# Mutating an antibody Fv against ribosomal protein S11

The target is ribosomal protein S11 from Mycosphaerellaceae: MTSPGEREKPYRLHVYATKHNTHLTFSKMVDVLLSLSAGNIGFRKAGRGSYDAAYQLGAFALKQMQEKGMLRDLHSLQVVMRGYGAGREAMTKIILGSEGRFIRNKITSVVDATRLKQGGPRSKKPRRLG

The starting Fv, with each chain numbered sequentially: VH: EVQLVESGGGLVQPGGSLRLSCAASGFTVRNVFIHWVRQAPGKGLEWVGWILSNLGKTDYADSVKGRFTISADTSKNTAYLQMNSLRAEDTAVYYCARNPQALDYWGQGTLVTVSS VL: DIQMTQSPSSLSASVGDRVTITCRASQDISDVLAWYQQKPGKAPKLLIYSADTLKSGVPSRFSGSGSGTDFTLTISSLQPEDFATYYCQQGLDYPYTFGQGTKVEIK

Computed backbone of the complex, before any changes:
């Protein structure tokens, strides 16, 4: 038989980093445990896409996850990076720095979900993905 | 099946250079931390460094910082440890390993001997 | 750096004995501790992660416990294939650091 927790899907941390905003979603299987954007912590308009906004968002999110006990049963974490906004580098810094120390050893993979050629030859408008 | 296979070890003189390879199968190298860990003959384990290719990041133990460089060729699903300015204390079996929580899969190791 | 201290450095035991190895961290590492077994000429093999979680395929005679700074690996009934060196490792902060090892020998 496989390891303990074989019937549980891994936890995921989705980082959606556009030039205009950063969104973070932390989930256990299909259940969203935390969903935040730069606007949710007080950044407005152009500031929402900044590196500083994303860094503060990431630090806040990890603190919330730790304080609310969301990390207690965490054994496997997939990080999904989508987009090339400033939030990508900000979250990389957070994951690898002191704020991320309690999740870093749980990371089983870091996947790039950015579509480099999304909507390329198609004539339709690009799809909006969450 | 997850496998890691190190190669490239050998005898080298102090001040010399050597490049080790870590060929991986059963998973995609760029998606995970790949670590290098070494073990001097008759001694314990010492972490050397890691690479996480999808984030473009590496880190190193102070004992090798500036002399060793970890890289990866994602098209070959292979990580590398470039060792420069080798010293006698770098003599060790070098392992590559991968990390979901702890180092769950290790290669068999490759011996590097630094001796005049 | 977080220092890991194992005790004892070596022990002699007979098949069937209960063996206990301890590991102490220089600061609180929560449950972010792994145990490895290494036989001569072989790579280390992960036994336990998160202090108490047995890796798939590892015999149930191995168990781990502890949190914070004090951790224990127990082999409930030693088998001939268990004569090896055991290492603890903290995975909370880089650099990863290992205990100095505990050699389990045939009495």
């Amino acid at each position: 038989m496989t390891s303990p927790g074989e019937r549980e899907k891994p936890y995921r941390l989705h980082v959606y980093a556009t030039k205009h905003n950063t969104h973070l979603t932390f989930s256990k299987m299909v259940d969203v445990l935390l969903s935040l954007s730069a606007g949710n912590i007080g950044f407005r308009k152009a500031g929402r896409g900044s590196y500083d906004a994303a860094y503060q968002l990431g630090a806040f999110a990890l603190k919330q996850m730790q304080e609310k006990g969301m990390l207690r049963d965490l054994h496997s974490l997939q990080v999904v990076m989508r987009g090339y906004g400033a939030g990508r580098e900000a979250m990389t810094k957070i994951i690898l720095g002191s704020e991320g120390r309690f999740i870093r050893n749980k990371i089983t993979s870091v996947v790039d979900a950015t579509r480099l050629k999304q909507g390329g030859p198609r004539s339709k408008k690009p799809r909006r993905l969450g | 099946e997850v496998q890691l296979v190190e190669s490239g070890g050998g005898l080298v003189q102090p001040g010399g250079s050597l490049r080790l390879s870590c060929a991986a199968s059963g998973f995609t190298v760029r998606n995970v931390f790949i670590h290098w860990v070494r073990q001097a003959p008759g001694k314990g384990l010492e972490w050397v460094g890691w690479i996480l290719s999808n984030l473009g990041k590496t880190d190193y133990a102070d004992s090798v910082k500036g002399r060793f460089t970890i890289s990866a060729d994602t098209s070959k699903n292979t990580a590398y440890l470039q060792m420069n300015s080798l010293r006698a204390e770098d003599t060790a079996v070098y392992y590559c390993a991968r990390n979901p929580q702890a180092l769950d899969y290790w290669g068999q190791g490759t011996l590097v001997t630094v001796s005049s | 750096d977080i220092q890991m201290t194992q005790s004892p450095s070596s022990l002699s035991a007979s098949v069937g004995d209960r063996v206990t190895i301890t590991c102490r961290a220089s600061q609180d590492i929560s449950d972010v501790l792994a145990w490895y077994q290494q036989k001569p000429g072989k790579a280390p093999k992960l036994l336990i992660y998160s202090a108490d979680t047995l890796k798939s395929g590892v015999p149930s005679r191995f168990s781990g416990s502890g949190s914070g700074t004090d951790f224990t690996l127990t082999i409930s009934s030693l088998q001939p294939e268990d004569f090896a060196t055991y290492y603890c490792q903290q995975g909370l902060d880089y650099p990863y650091t290992f205990g100095q090892g505990t050699k389990v020998e045939i009495k």

All structures and binding effects described here are computed predictions, and none has been measured in an experiment.

## VL Y49E/G91L

What follows from putting glutamate in the VL framework and leucine in CDR-L3?

Predicted binding is essentially unchanged, so the starting design remains the parent. VL Glu49 gives up a glancing contact with target His75, and VL Leu91 loses glycine's backbone hydrogen bond to target Asn105. New contacts elsewhere, with target Leu96 and Arg104, may compensate.

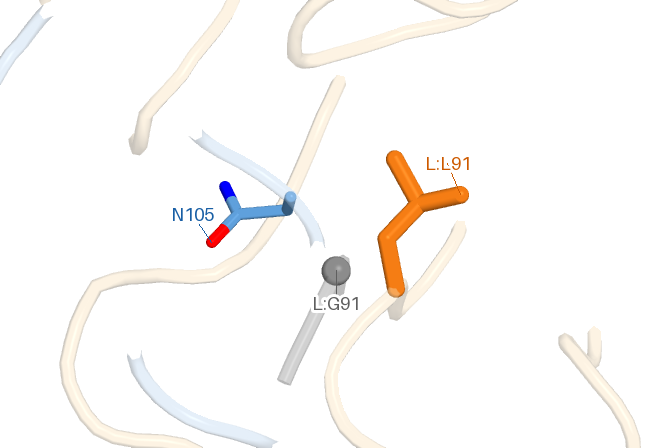
VL G91L beside target Asn105, with the old residue gray, the new one orange and the target blue. Here and below, any dashes link polar atoms that lie close in one sampled model; the description keeps to bonds found in a majority of the models.

## VH R30L/L52F

How does the design fare with leucine in CDR-H1 and phenylalanine in CDR-H2?

It ranks far worse. In the parent, VH Leu52 rests against target Val110, which VH Arg30 only grazes. The variant cannot be placed reliably, so crowding by the larger ring is only a guess.

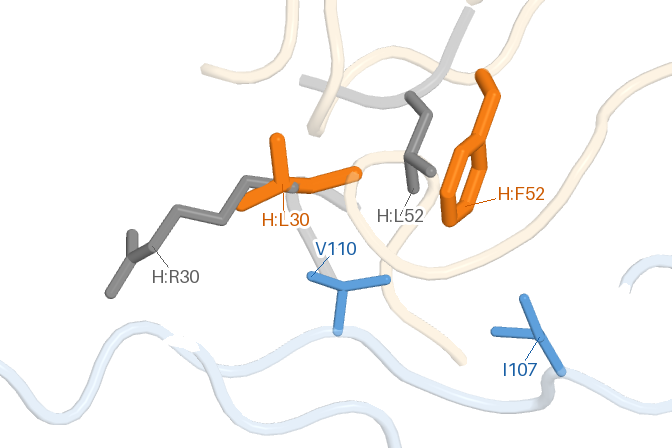
VH R30L/L52F with target Ile107 and Val110.

## VL L92F/D93Q

What do an aromatic ring and a neutral amide do in CDR-L3?

Predicted affinity falls. VL Phe92 lies against target Arg101 and Phe102 as leucine does, while VL Gln93 loses aspartate's salt bridge to target Arg104 and gains nothing lasting. Either that uncompensated loss or a poorer fit of the ring could be responsible.

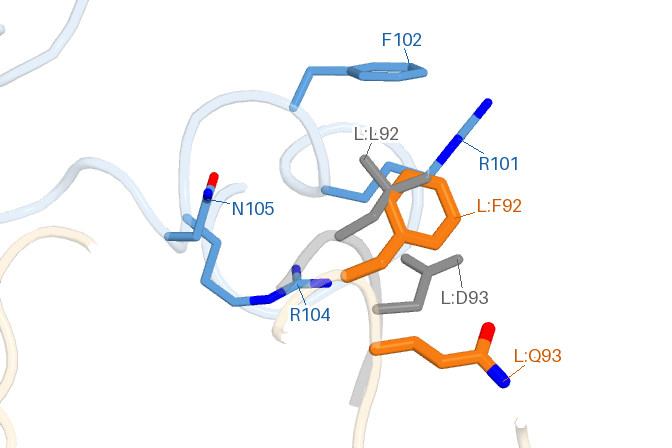
VL L92F/D93Q with target Arg101, Phe102, Arg104 and Asn105.

## VL D93L/Y94F

How does the calculation treat a less polar pair in CDR-L3?

It favors this variant, which becomes the parent. VL Leu93 trades the salt bridge for packing against target Arg101, and VL Phe94 keeps tyrosine's contact with target Arg104. VH Asn31 and Phe33 gain contacts with target Ser109 and Arg104, respectively. Arginine's hydrocarbon stem can suit nonpolar partners, though neither mutation can be credited alone.

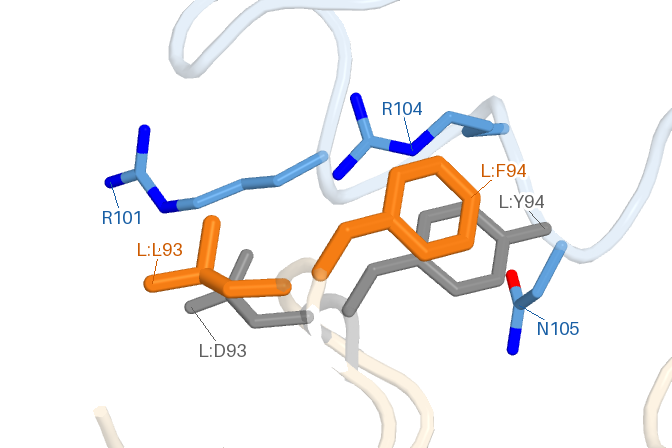
VL D93L/Y94F with target Arg101, Arg104 and Asn105.

## VH N54W/P100H

What happens with tryptophan in CDR-H2 and histidine in CDR-H3?

Predicted binding is greatly reduced. The parent's VH Asn54 touches target Val110 and hydrogen-bonds to its backbone, while VH Pro100 meets target Thr108. Added bulk or lost proline rigidity might disturb the fit along this stretch, but the variant gives no dependable structure to check.

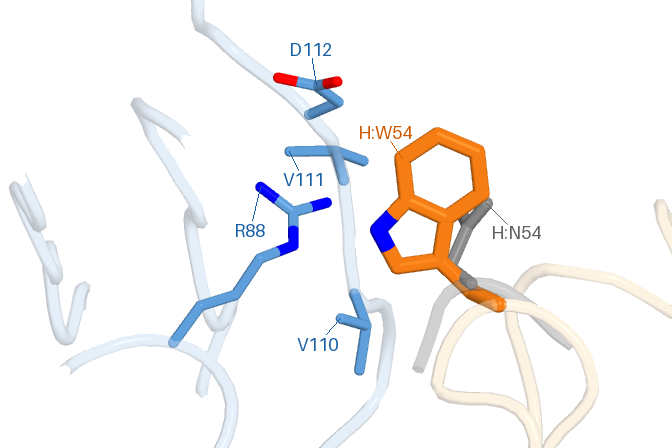
VH N54W with target Arg88, Val110, Val111 and Asp112.

## VH L55I / VL S56P

Where does a variant with isoleucine in CDR-H2 and proline in CDR-L2 rank?

It ranks far worse, and the antibody shifts on the target. VH Ile55 keeps leucine's contacts with target Met81 and Thr92 but misses Val110. VL Pro56 loses serine's contact with target Thr2. Branching nearer the backbone may fit poorly at VH 55, although the proline could also contribute.

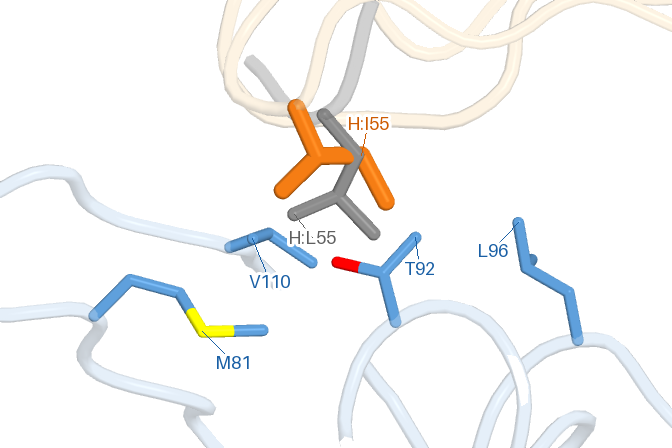
VH L55I with target Met81, Thr92, Leu96 and Val110.

## VH F33V / VL T53S

What is the effect of smaller side chains in CDR-H1 and CDR-L2?

Predicted affinity falls sharply, and the binding arrangement becomes uncertain. In the parent, VH Phe33 contacts target Leu96 and Arg104, whereas VL Thr53 has no consistent partner. Loss of the ring is therefore the likelier cause, though this trial does not isolate it.

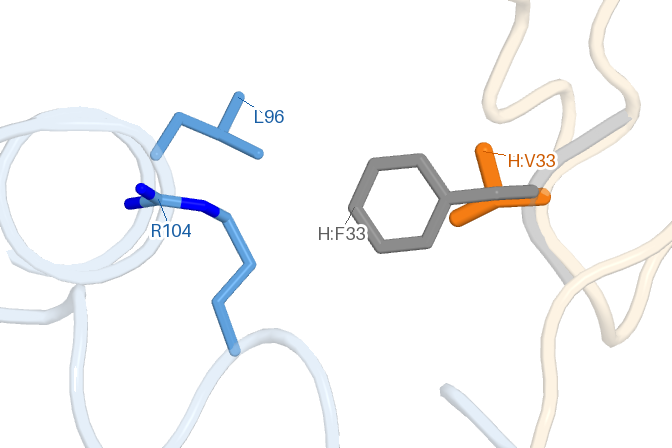
VH F33V laid onto the parent's pose, with target Leu96 and Arg104.

## VH N31D / VL F94Y

What comes of placing aspartate in CDR-H1 and returning VL 94 to tyrosine?

The pair is disfavored by the calculation. VH Asp31 keeps the backbone hydrogen bond with target Val110 but loses packing against Ser109. VL Tyr94 still meets target Arg104, while VH Phe33 no longer does. New contacts from VL Ser30 to target Phe102 and VL Thr53 to target Arg7 apparently do not make up the difference.

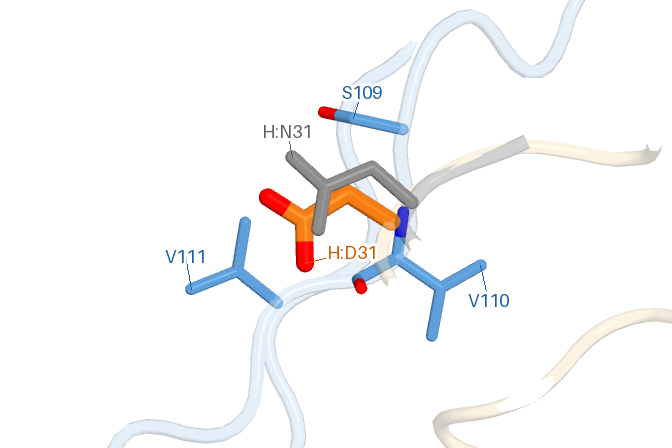
VH N31D with target Ser109, Val110 and Val111.

## VL S50R/L93Y

How does the prediction respond to arginine in CDR-L2 and tyrosine in CDR-L3?

The variant ranks about level with the parent, which stays. VL Arg50 adds packing and a hydrogen bond to target His75, where serine has no steady contact. VL Tyr93 takes over leucine's contact with target Arg101. Extra contacts need not raise predicted affinity.

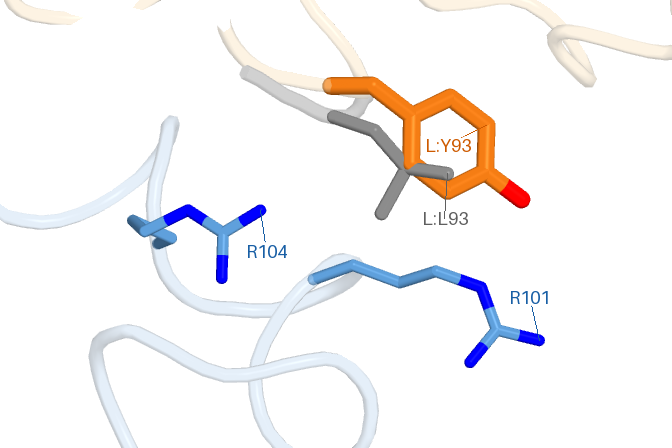
VL L93Y with target Arg101 and Arg104.

## VH L55N/K57M

What if CDR-H2 exchanges leucine for asparagine and lysine for methionine?

Predicted binding is much reduced, with no trustworthy model of the complex. The parent's VH Leu55 sits against target Met81, Thr92 and Val110. VH Lys57 forms a salt bridge with target Glu89 and lies along Thr92 and Leu96. Both a polar amide on a largely nonpolar patch and the loss of the charge pair are plausible costs.

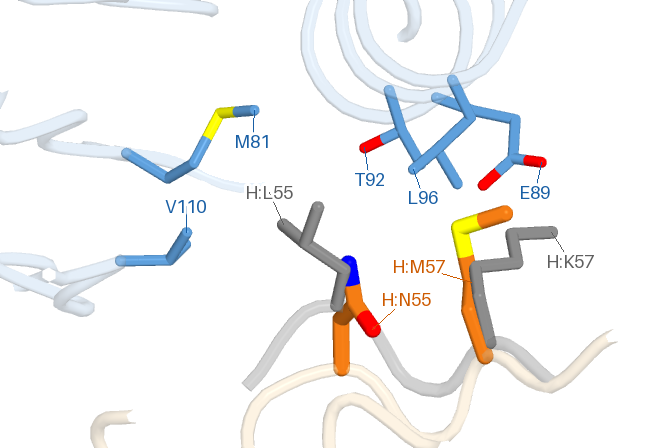
VH L55N/K57M laid onto the parent's pose, with target Met81, Glu89, Thr92, Leu96 and Val110.

## VH N54L/Q101D

What results from leucine in CDR-H2 together with aspartate in CDR-H3?

Predicted affinity holds roughly steady, and neither mutation is kept. VH Leu54 gives up the hydrogen bond to target Val110 but extends its packing to Val111 and Asp112. VH Asp101 loses glutamine's hydrogen bonds to the backbone of target His75 and Asn105. A gain and a loss may be cancelling.

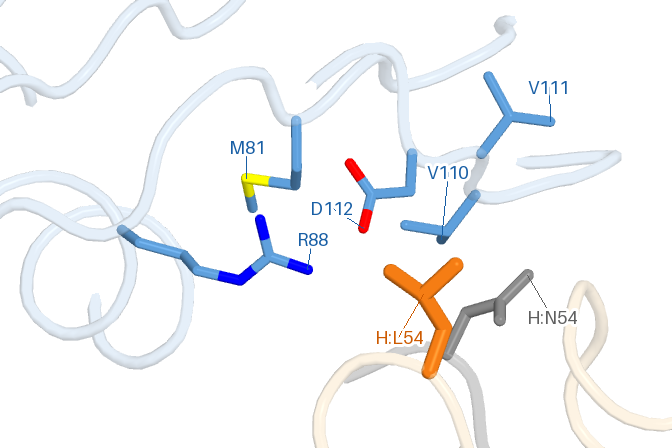
VH N54L with target Met81, Arg88, Val110, Val111 and Asp112.

## VH D104N / VL G91K

How does removing an acid from CDR-H3 and adding lysine to CDR-L3 turn out?

Predicted affinity rises, making this the new parent. Direct contacts do not explain why: VH 104 has no steady target partner before or after, and VL 91 still only brushes target Asn105. The effect may be indirect, since VH Asn99 gains hydrogen bonds to the backbone of target Ile107 and Thr108. Meanwhile, VH Asn31 and Phe33 lose their contacts with target Ser109 and Arg104.

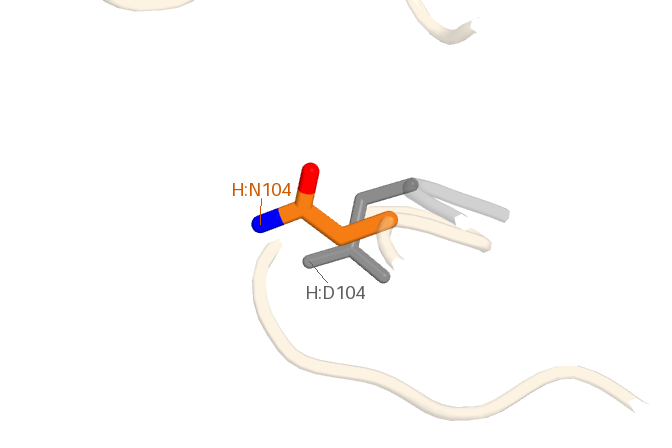
VH D104N, with no target residue near enough to be drawn.

## VL S30A/L93M

What do alanine in CDR-L1 and methionine in CDR-L3 bring?

Predicted binding is about unchanged, and the parent is retained. VL Ala30 skims target Phe102 as serine does. VL Met93 keeps the contact with target Arg101 and also reaches Ser98, while VH Asn99 loses its bond to target Thr108. VL 93 seems to accept several large, mostly nonpolar side chains.

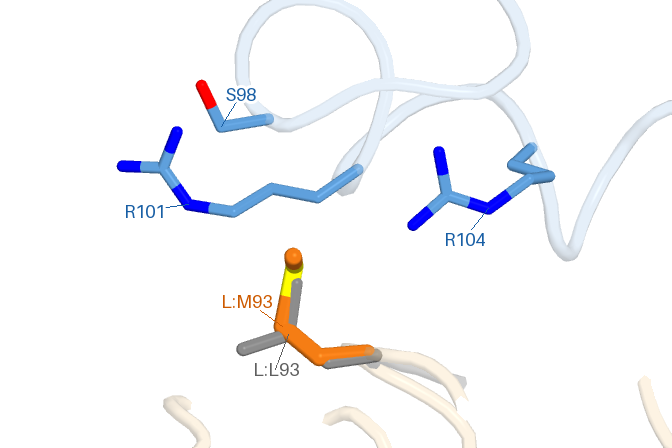
VL L93M with target Ser98, Arg101 and Arg104.

## VH L55D / VL Y96H

How do aspartate in CDR-H2 and histidine in CDR-L3 compare with the parent's residues?

The calculation strongly disfavors them and finds no reliable placement. The parent's VL Tyr96 only grazes target Arg104, whereas VH Leu55 covers target Met81, Thr92 and Val110. Burying a charge there would probably be costly, though the histidine's share is unknown.

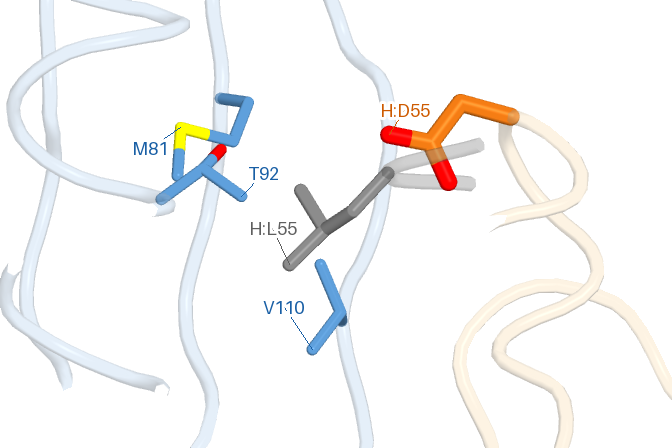
VH L55D laid onto the parent's pose, with target Met81, Thr92 and Val110.

## VH N54L/L103D

What happens when leucine at VH 54 is paired with a different CDR-H3 aspartate?

Predicted binding is improved, and both mutations are carried forward. VH Leu54 again spans target Val110, Val111 and Asp112, replacing hydrogen bonds to Arg88 and Val110. VH Asp103 lightly touches target Thr108, where leucine has no steady contact.

Elsewhere, VH Asn31 adds a hydrogen bond to target Val110 and VH Gln101 meets target Lys106, while VH Asn99 loses its bonds and VL Val32 leaves target Asn105. Keeping VH Gln101 may let the wider packing pay off, but the parent and the partner mutation both differ from the earlier N54L trial.

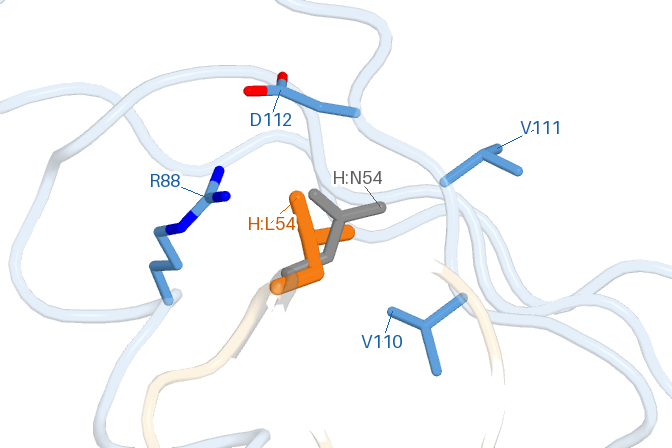
VH N54L with target Arg88, Val110, Val111 and Asp112.

## VH F33L / VL Y49Q

Where do leucine in CDR-H1 and glutamine in the VL framework leave the design?

It ranks far worse. VH Leu33 loses the ring's contact with target Leu96, and VL Gln49 loses tyrosine's contact with target His75. VH Pro100 also leaves target Thr108, and VH Gln101 loses its backbone bond with target Asn105. Together with the F33V trial, this suggests that an aliphatic side chain cannot stand in for VH Phe33.

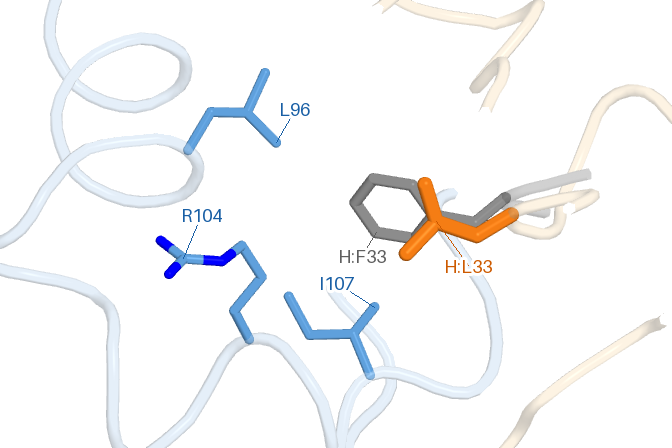
VH F33L with target Leu96, Arg104 and Ile107.

## VH N54L/L103D/D104N / VL G91K/D93L/Y94F

These mutations make up the best design, which ranks far better than the start and has a confidently predicted interface: VH: EVQLVESGGGLVQPGGSLRLSCAASGFTVRNVFIHWVRQAPGKGLEWVGWILSLLGKTDYADSVKGRFTISADTSKNTAYLQMNSLRAEDTAVYYCARNPQADNYWGQGTLVTVSS VL: DIQMTQSPSSLSASVGDRVTITCRASQDISDVLAWYQQKPGKAPKLLIYSADTLKSGVPSRFSGSGSGTDFTLTISSLQPEDFATYYCQQKLLFPYTFGQGTKVEIK

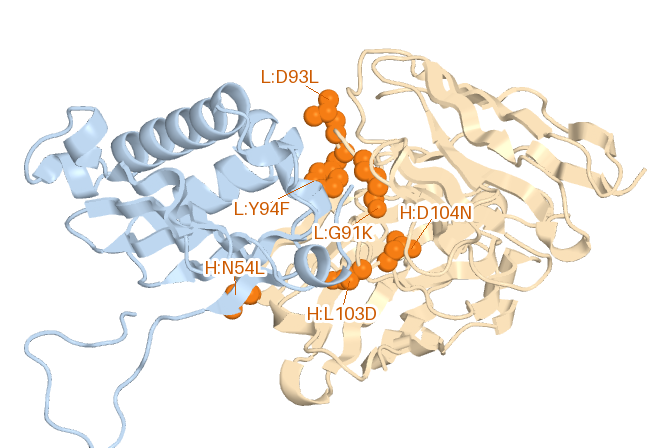
The whole final complex, with the target pale blue, the binder pale orange and side chains that differ from the start as orange spheres.

## What this target wants from a binder

The predictions favor nonpolar cover for the target strand around Val110 and the neighboring helix. VH Leu52, Leu54 and Leu55 gather around target Val110, with VH Leu55 also reaching target Met81 and Thr92, while the rings of VH Phe33 and Trp50 meet target Leu96. Polar contacts accompany this patch: VH Lys57 pairs with target Glu89, and VH Asn31 and Gln101 bond to the backbone of target Val110 and Asn105.

Along target Arg101, Phe102 and Arg104, the calculation favors packing by VL Leu92, Leu93 and Phe94, with no need for a salt bridge from VL 93. Tyrosine and methionine also appear tolerated at that position. VL Lys91 and VH Asp103 and Asn104 belong to favored pairs, but their individual roles are unclear.

The predictions argue against removing the ring at VH 33, placing polar or beta-branched residues at VH 55, or putting bulky aromatics at VH 52 or 54. Each of these cautions is an inference from paired mutations.